# A nanobody against TusB, one mutation at a time

A tryptophan is the most distinctive residue of this site on TusB, a sulfurtransferase complex subunit from Oceanospirillaceae. It sits in a helix beside a tyrosine, with a proline-bearing loop nearby. The binder is a 112-residue nanobody (VHH).

Target sequence: MSNETLHILSKGPGSADLFSKCLMTLNENDHLLLIEDGVYWATKGVAEALDSIPCSVSLLKADLEARGVSNTLGNVVDDNEFVNLTANYKRSISWF

Starting nanobody: EVQLVESGGGLVQAGGSLRLSCVASGIGANLLAAAWYRQPPGNERDWVATIIGELTFYADSVKGRFTVSRDNAKNTLYLQMNSLEPEDTATYYCWDVAHDIWGQGTLVTVSS

Co-folded model of the target and the binder:
Amino acid sequence: MSNETLHILSKGPGSADLFSKCLMTLNENDHLLLIEDGVYWATKGVAEALDSIPCSVSLLKADLEARGVSNTLGNVVDDNEFVNLTANYKRSISWF
Amino acid sequence: EVQLVESGGGLVQAGGSLRLSCVASGIGANLLAAAWYRQPPGNERDWVATIIGELTFYADSVKGRFTVSRDNAKNTLYLQMNSLEPEDTATYYCWDVAHDIWGQGTLVTVSS
Repeated sequence: MSNETLHILSKGPGSADLFSKCLMTLNENDHLLLIEDGVYWATKGVAEALDSIPCSVSLLKADLEARGVSNTLGNVVDDNEFVNLTANYKRSISWF
Repeated sequence: EVQLVESGGGLVQAGGSLRLSCVASGIGANLLAAAWYRQPPGNERDWVATIIGELTFYADSVKGRFTVSRDNAKNTLYLQMNSLEPEDTATYYCWDVAHDIWGQGTLVTVSS
């Protein structure tokens, strides 16, 4: 029940190695937040390929709307909820 | 264990076409999140294309010429390469992003 690490991933499909490293670092008490081009990783194909993401996933609403992405993985969050996520975790790691 | 095997590389004249294949095998093998990379001689590996479910993404240098696709029944990823140029000469690698598994590569040589 401990909120350990918020992982913020902003790079999209051209940086698949960064996405892969991020996934290997995730723990059950963490949270994955996808922003900017990172929201492309939330499509249904990723969910089906990654049956066992060990933690909650969130996607920034503004970045989804800017890119026309409909997601089937994770929770859509607005800017206020983003701030709350950063405040509710012991630490943050930015993957860029 | 998941294994990837690329094939379809070879020598082709500029302006020509090639179709690369990448077959995935093993327990848990699929290519729902997968990519093509290439390594030109003496250079670093460069991103070519990514497929995520039904979405496809391309490097600017190959847009309009290359098409990535997947046959789920055969666990095979394809890269259709048209209008090939000498700068497309490279070893092409398939990568299973979900499992962090790379293939051995297939060499494409484009002659002028």

None of these binders has been made or assayed, and all structures and outcomes are computed. Each round compares a mutation in the nanobody with the baseline, the best design so far. Residues are numbered sequentially along each chain, without an antibody numbering scheme.

## Round 1: p.Leu32Arg

What happens when a CDR1 leucine becomes a positively charged arginine?

Prediction: Computed binding goes down. Leu32 lies against the target's Gly45, Glu48 and Ala49. Arginine might seem a natural partner for that glutamate, but the variant finds no reliable pose. Its long, charged side chain may be hard to accommodate here.

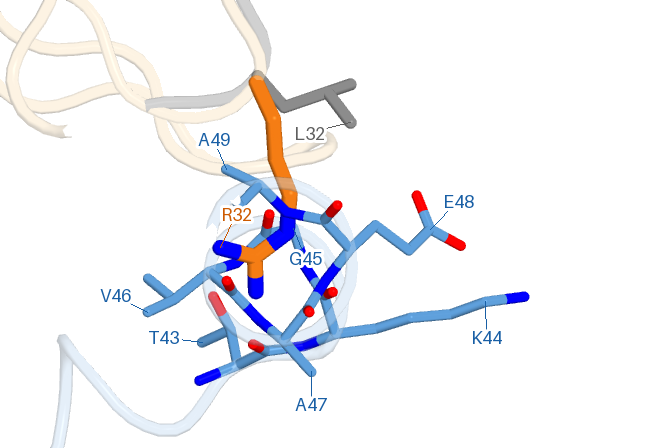
p.Leu32Arg overlaid on the earlier pose near target Gly45, Glu48 and Ala49, with the old side chain gray, the new one orange and target residues blue. Dashes in these pictures mark polar contacts in a single prediction; the text counts only contacts that most of the models share.

## Round 2: p.Leu55Met

How does a flexible methionine fare in CDR2?

Prediction: Expected affinity is about the same. Leu55 touches the target's Thr43, and methionine also reaches Tyr40. The added contact brings no clear benefit, so leucine stays.

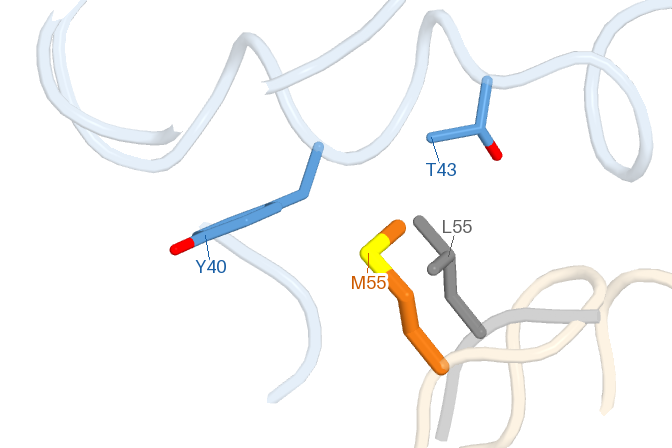
p.Leu55Met with target Tyr40 and Thr43.

## Round 3: p.Ile52Leu

Does moving a side-chain branch in CDR2 matter?

Prediction: The mutation is predicted to improve binding. Ile52 meets the target's Pro13, Trp41 and Val46, and leucine keeps all three while adding Tyr40. Branching one carbon farther from the backbone probably suits this hydrophobic patch better. Leu52 enters the baseline.

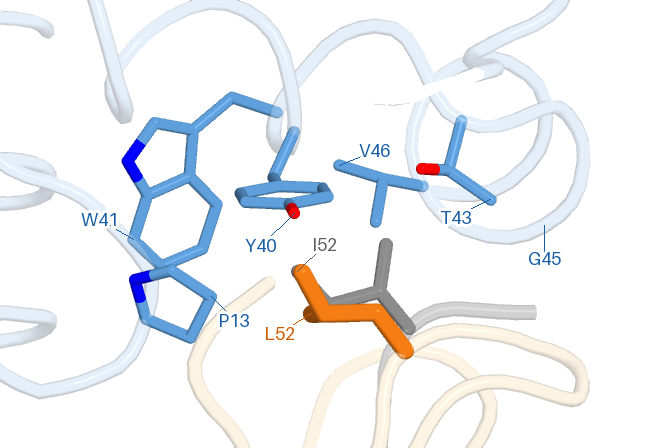
p.Ile52Leu among target Pro13, Tyr40, Trp41 and Val46.

## Round 4: p.Ala98Leu

What does a larger hydrophobic residue do at this CDR3 position?

Prediction: Computed binding holds level. In the current baseline, Ala98 touches the target's Ala49, and leucine finds only that same partner. Alanine is kept.

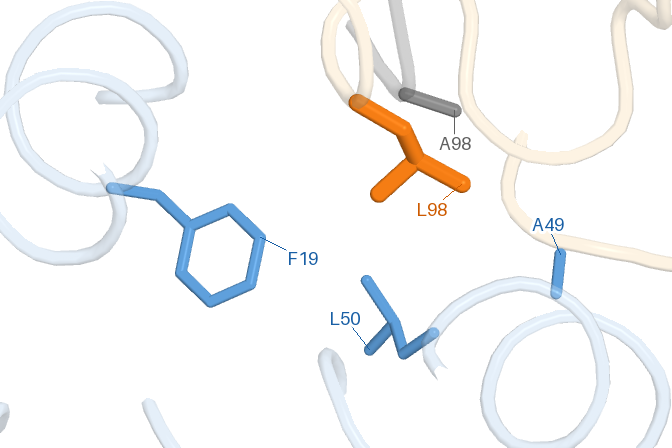
p.Ala98Leu near target Phe19, Ala49 and Leu50.

## Round 5: p.Leu52Phe

How does an aromatic ring compare with leucine in CDR2?

Prediction: It underperforms badly in silico. Leu52 nestles among the target's Pro13, Tyr40, Trp41 and Val46, whereas the phenylalanine variant cannot be placed with confidence. Despite the aromatic neighbours, a rigid ring is probably too bulky for this space.

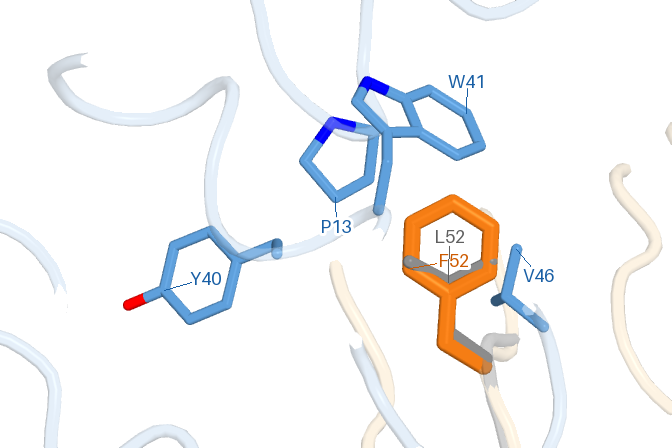
p.Leu52Phe overlaid on the earlier pose, with target Pro13, Tyr40, Trp41 and Val46.

## Round 6: p.Leu52Tyr

What about a ring that carries a hydroxyl group?

Prediction: Tyrosine is expected to reduce affinity sharply. No dependable pose replaces leucine's fit against the target's Tyr40, Trp41 and their neighbours. The matching result with phenylalanine points to size and shape more than to the hydroxyl.

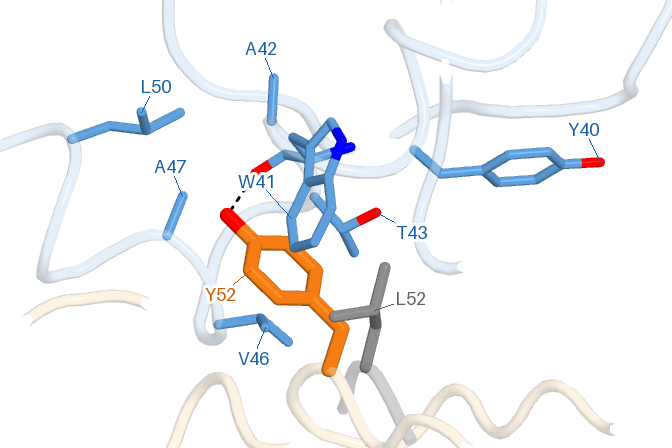
p.Leu52Tyr near target Tyr40, Trp41, Thr43 and Val46.

## Round 7: p.Phe57Ile

What follows when a CDR2 phenylalanine gives way to isoleucine?

Prediction: Computed binding falls steeply. Phe57 rests on the target's Pro13 and Tyr40, and with isoleucine the pose becomes uncertain. Aromatic faces pack well against proline and other rings, which a branched chain may be unable to imitate.

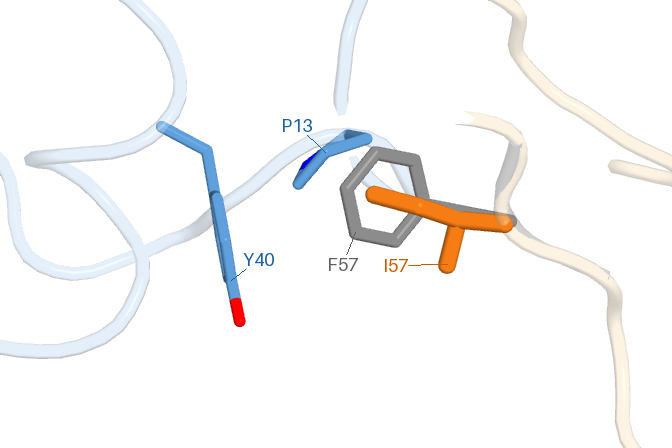
p.Phe57Ile overlaid on the earlier pose beside target Pro13 and Tyr40.

## Round 8: p.Thr50Phe

How does the design respond to a large ring replacing a CDR2 threonine?

Prediction: The mutation is predicted to impair binding severely. Thr50 packs against the target's Pro13 and hydrogen-bonds to its backbone. Phenylalanine yields no convincing pose. It has no hydroxyl and adds bulk, and either change could be responsible.

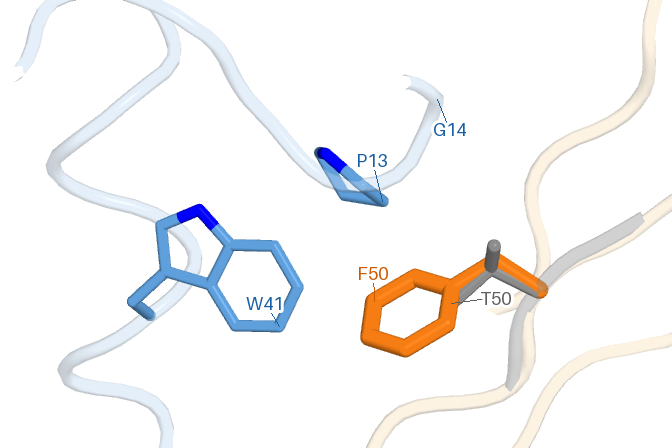
p.Thr50Phe overlaid on the earlier pose near target Pro13, Gly14 and Trp41.

## Round 9: p.Val97Tyr

What is the effect of tyrosine in place of the CDR3 valine?

Prediction: The variant heavily underperforms the baseline in silico. Val97 contacts the target's Ala16 and Trp41, while tyrosine leaves the complex without a settled arrangement. A large ring with a polar tip plausibly fits this nonpolar spot poorly.

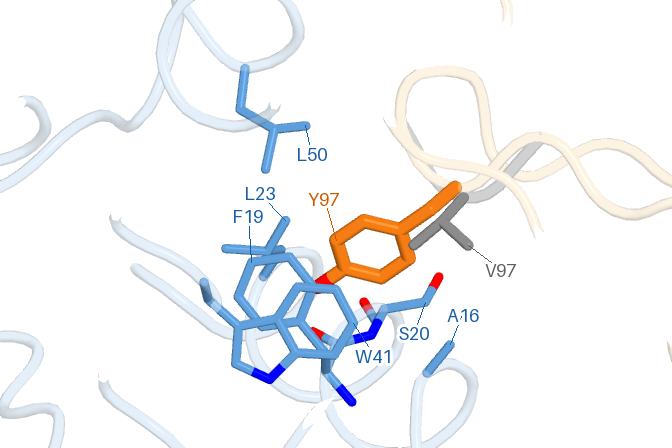
p.Val97Tyr overlaid on the earlier pose near target Ala16, Phe19 and Trp41.

## Round 10: p.Phe57Leu

How does leucine perform at position 57?

Prediction: Expected affinity drops a long way. As with isoleucine, no trustworthy pose emerges to replace the ring's contacts with target Pro13 and Tyr40. Hydrophobicity alone seems insufficient here.

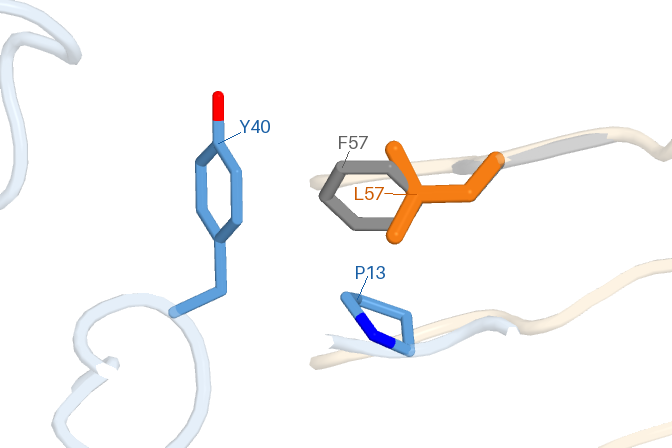
p.Phe57Leu overlaid on the earlier pose beside target Pro13 and Tyr40.

## Round 11: p.Val97His

And histidine, a smaller ring than tyrosine, at position 97?

Prediction: Histidine is predicted to impair binding greatly. Valine's packing on target Ala16 and Trp41 again gives way to an uncertain pose. Burying polar ring nitrogens without partners could be costly.

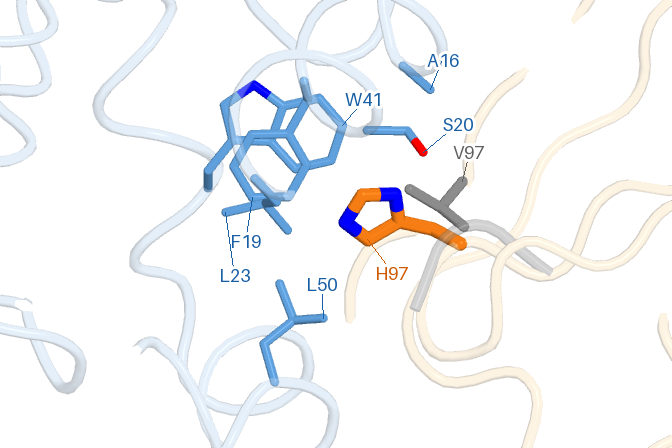
p.Val97His overlaid on the earlier pose near target Ala16, Phe19 and Trp41.

## Round 12: p.Leu32His

What does histidine do in CDR1?

Prediction: The variant roughly ties with the baseline in silico. Leu32 now touches only the target's Gly45, and histidine makes no consistent contact. Leucine's packing therefore seems to contribute little, and arginine may have brought a penalty of its own. Leu32 remains.

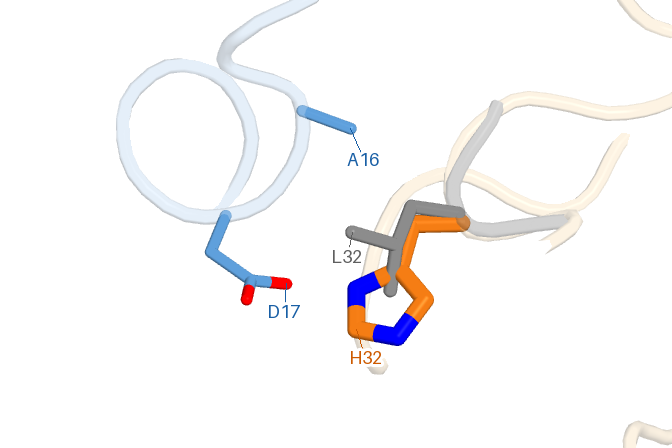
p.Leu32His with the old binder overlaid on the new pose, near target Ala16 and Asp17.

## Round 13: p.Leu52Met

How does an unbranched side chain of similar size fare at position 52?

Prediction: Computed binding declines. Methionine retains leucine's partners, target Pro13, Tyr40, Trp41 and Val46, although the binder's Ala98 loses touch with target Ala49. The local contacts do not explain the decline, but ordering a more flexible chain may carry a cost.

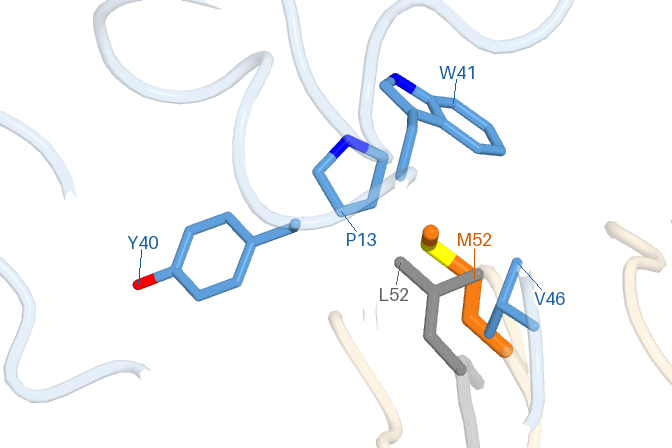
p.Leu52Met among target Pro13, Tyr40, Trp41 and Val46.

## Round 14: p.Ala33Ile

What happens when a CDR1 alanine grows into isoleucine?

Prediction: The mutation is expected to enhance affinity. Ala33 only grazes the target's Val46, whereas isoleucine engages Trp41, Val46, Ala49 and Leu50, apparently filling vacant hydrophobic space. Elsewhere, the binder's Leu52 gains target Thr43, and its Val97 loses target Trp41. Ile33 joins Leu52 in the baseline.

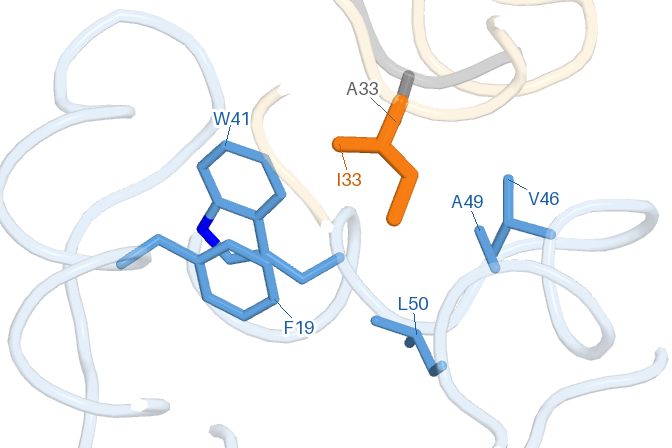
p.Ala33Ile with target Trp41, Val46, Ala49 and Leu50.

## Round 15: p.Leu52Gly

What if position 52 has no side chain at all?

Prediction: Computed binding plunges. Leucine now packs against target Tyr40, Trp41, Thr43 and Val46, and without it no reliable pose is found. Glycine presumably leaves a gap and may also loosen CDR2.

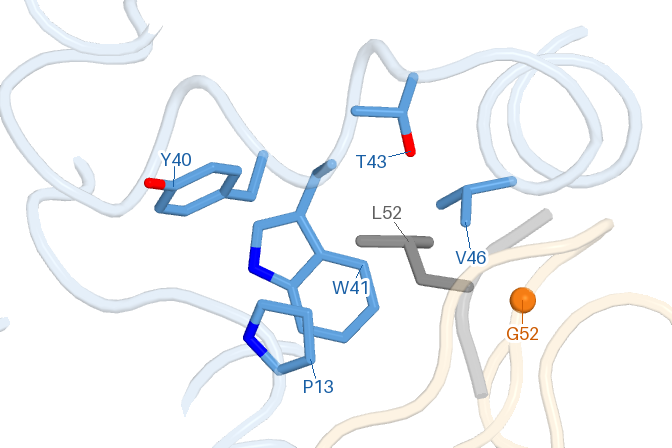
p.Leu52Gly near target Tyr40, Trp41, Thr43 and Val46.

## Round 16: p.Gly53Ala

Does adding a methyl group to the neighbouring CDR2 glycine make a difference?

Prediction: Expected affinity is essentially unchanged. Gly53 just brushes the target's Val46, and alanine makes contact with Gly45. A small side chain appears to be tolerated, but the baseline keeps glycine.

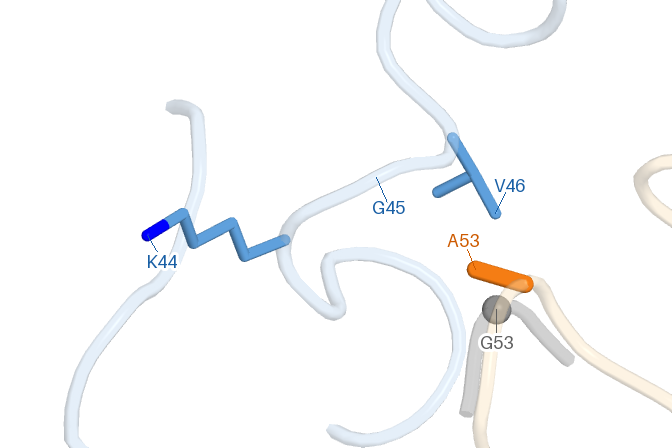
p.Gly53Ala beside target Lys44, Gly45 and Val46.

## Round 17: p.Val97Phe

How does a wholly nonpolar ring behave at position 97?

Prediction: Phenylalanine underperforms in silico. Valine now contacts only target Ala16, while the ring reaches Ala16, Phe19, Ser20, Leu23, Trp41 and Leu50. However, the binder's Ile33 loses target Leu50, its Trp47 loses target Pro13, and its Leu52 loses target Thr43. The ring may win its contacts by displacing the rest of the interface. All three rings tried here trail valine, which suggests that bulk is a problem as well as polarity.

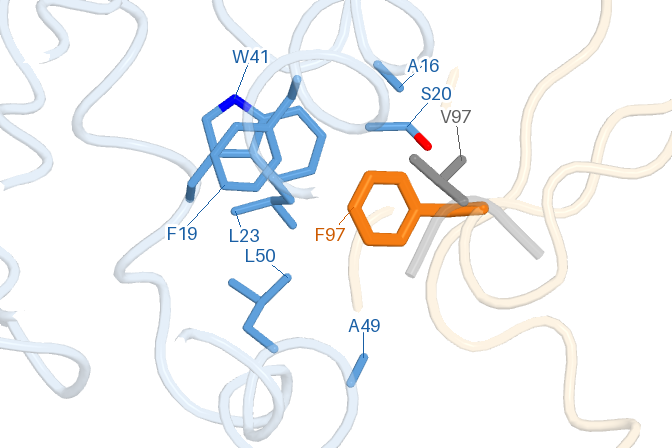
p.Val97Phe among target Ala16, Phe19, Ser20, Leu23, Trp41 and Leu50.

## Round 18: p.Gly53Ile

What does a branched side chain do at position 53?

Prediction: Computed binding goes up. Where glycine hardly reaches target Val46, isoleucine lies against both Gly45 and Val46. It probably covers nonpolar surface that alanine is too short to bury. The gain comes even though the binder's Ile33 loses target Trp41 and its Leu52 loses target Thr43. Ile53 is carried forward.

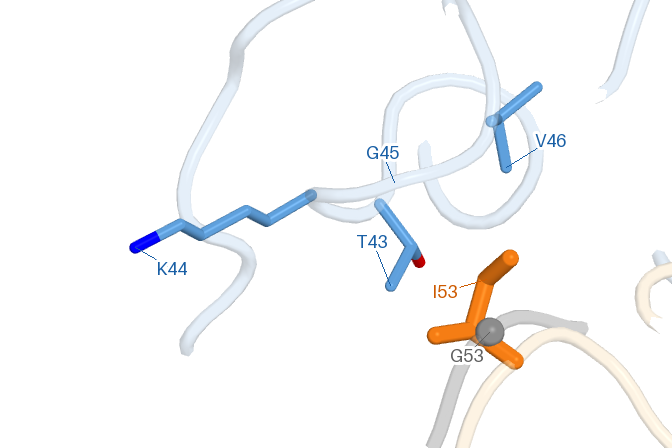
p.Gly53Ile beside target Thr43, Lys44, Gly45 and Val46.

## Round 19: p.Trp95Tyr

How does tyrosine compare with the CDR3 tryptophan?

Prediction: Tyrosine outperforms it in silico. Trp95 packs against target Ala16, Asp17 and Ser20. Tyrosine keeps the first two contacts and hydrogen-bonds to Ser20. The binder's framework Tyr37 also gains hydrogen bonds to the backbone of target Ala16 and Asp17, and to the Asp17 side chain. The smaller ring may let these polar groups draw together. Tyr95 enters the baseline.

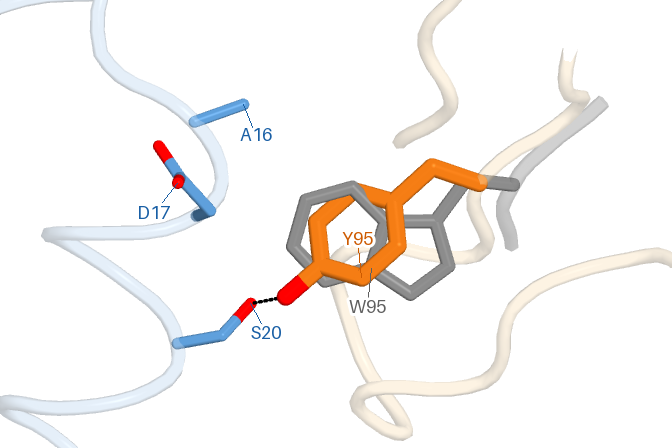
p.Trp95Tyr with target Ala16, Asp17 and Ser20.

## The resulting design

The best design overall is p.Ala33Ile/p.Ile52Leu/p.Gly53Ile/p.Trp95Tyr. It is predicted to bind far better than the starting nanobody, and its interface is modelled with confidence.

Final sequence: EVQLVESGGGLVQAGGSLRLSCVASGIGANLLIAAWYRQPPGNERDWVATILIELTFYADSVKGRFTVSRDNAKNTLYLQMNSLEPEDTATYYCYDVAHDIWGQGTLVTVSS

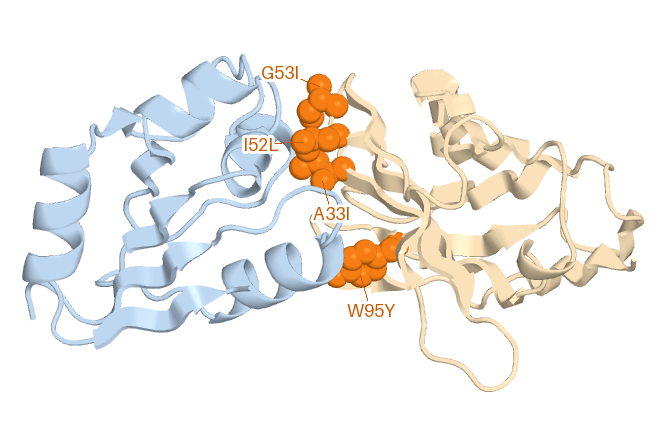
The whole final complex, with the target pale blue, the binder pale orange and side chains that differ from the start as orange spheres.

## What does TusB want from a binder?

On the target's hydrophobic surface around Trp41, Val46, Ala49 and Leu50, the predictions favor medium-sized, branched aliphatic side chains. The binder's Leu52 meets target Tyr40, Trp41, Thr43 and Val46, its Ile33 covers target Val46, Ala49 and Leu50, and its Ile53 lies over target Gly45 and Val46. A compact valine at binder position 97 suits the space by target Ala16 and Trp41.

At the target's Pro13, they favor an aromatic ring and polar partners for the backbone. The binder's Phe57 supplies the ring, while its Thr50 and framework Trp47 supply hydrogen bonds. Along the target helix bearing Ala16, Asp17 and Ser20, they favor rings that can also hydrogen-bond, as the binder's Tyr37 and Tyr95 do.

The predictions argue against rings at binder positions 50, 52 and 97, glycine or methionine at 52, isoleucine or leucine at 57, and arginine at 32. The mutations tried at 55 and 98 make little difference. Added contacts alone are a poor guide, since a side chain that reaches more of the target can still lower computed binding.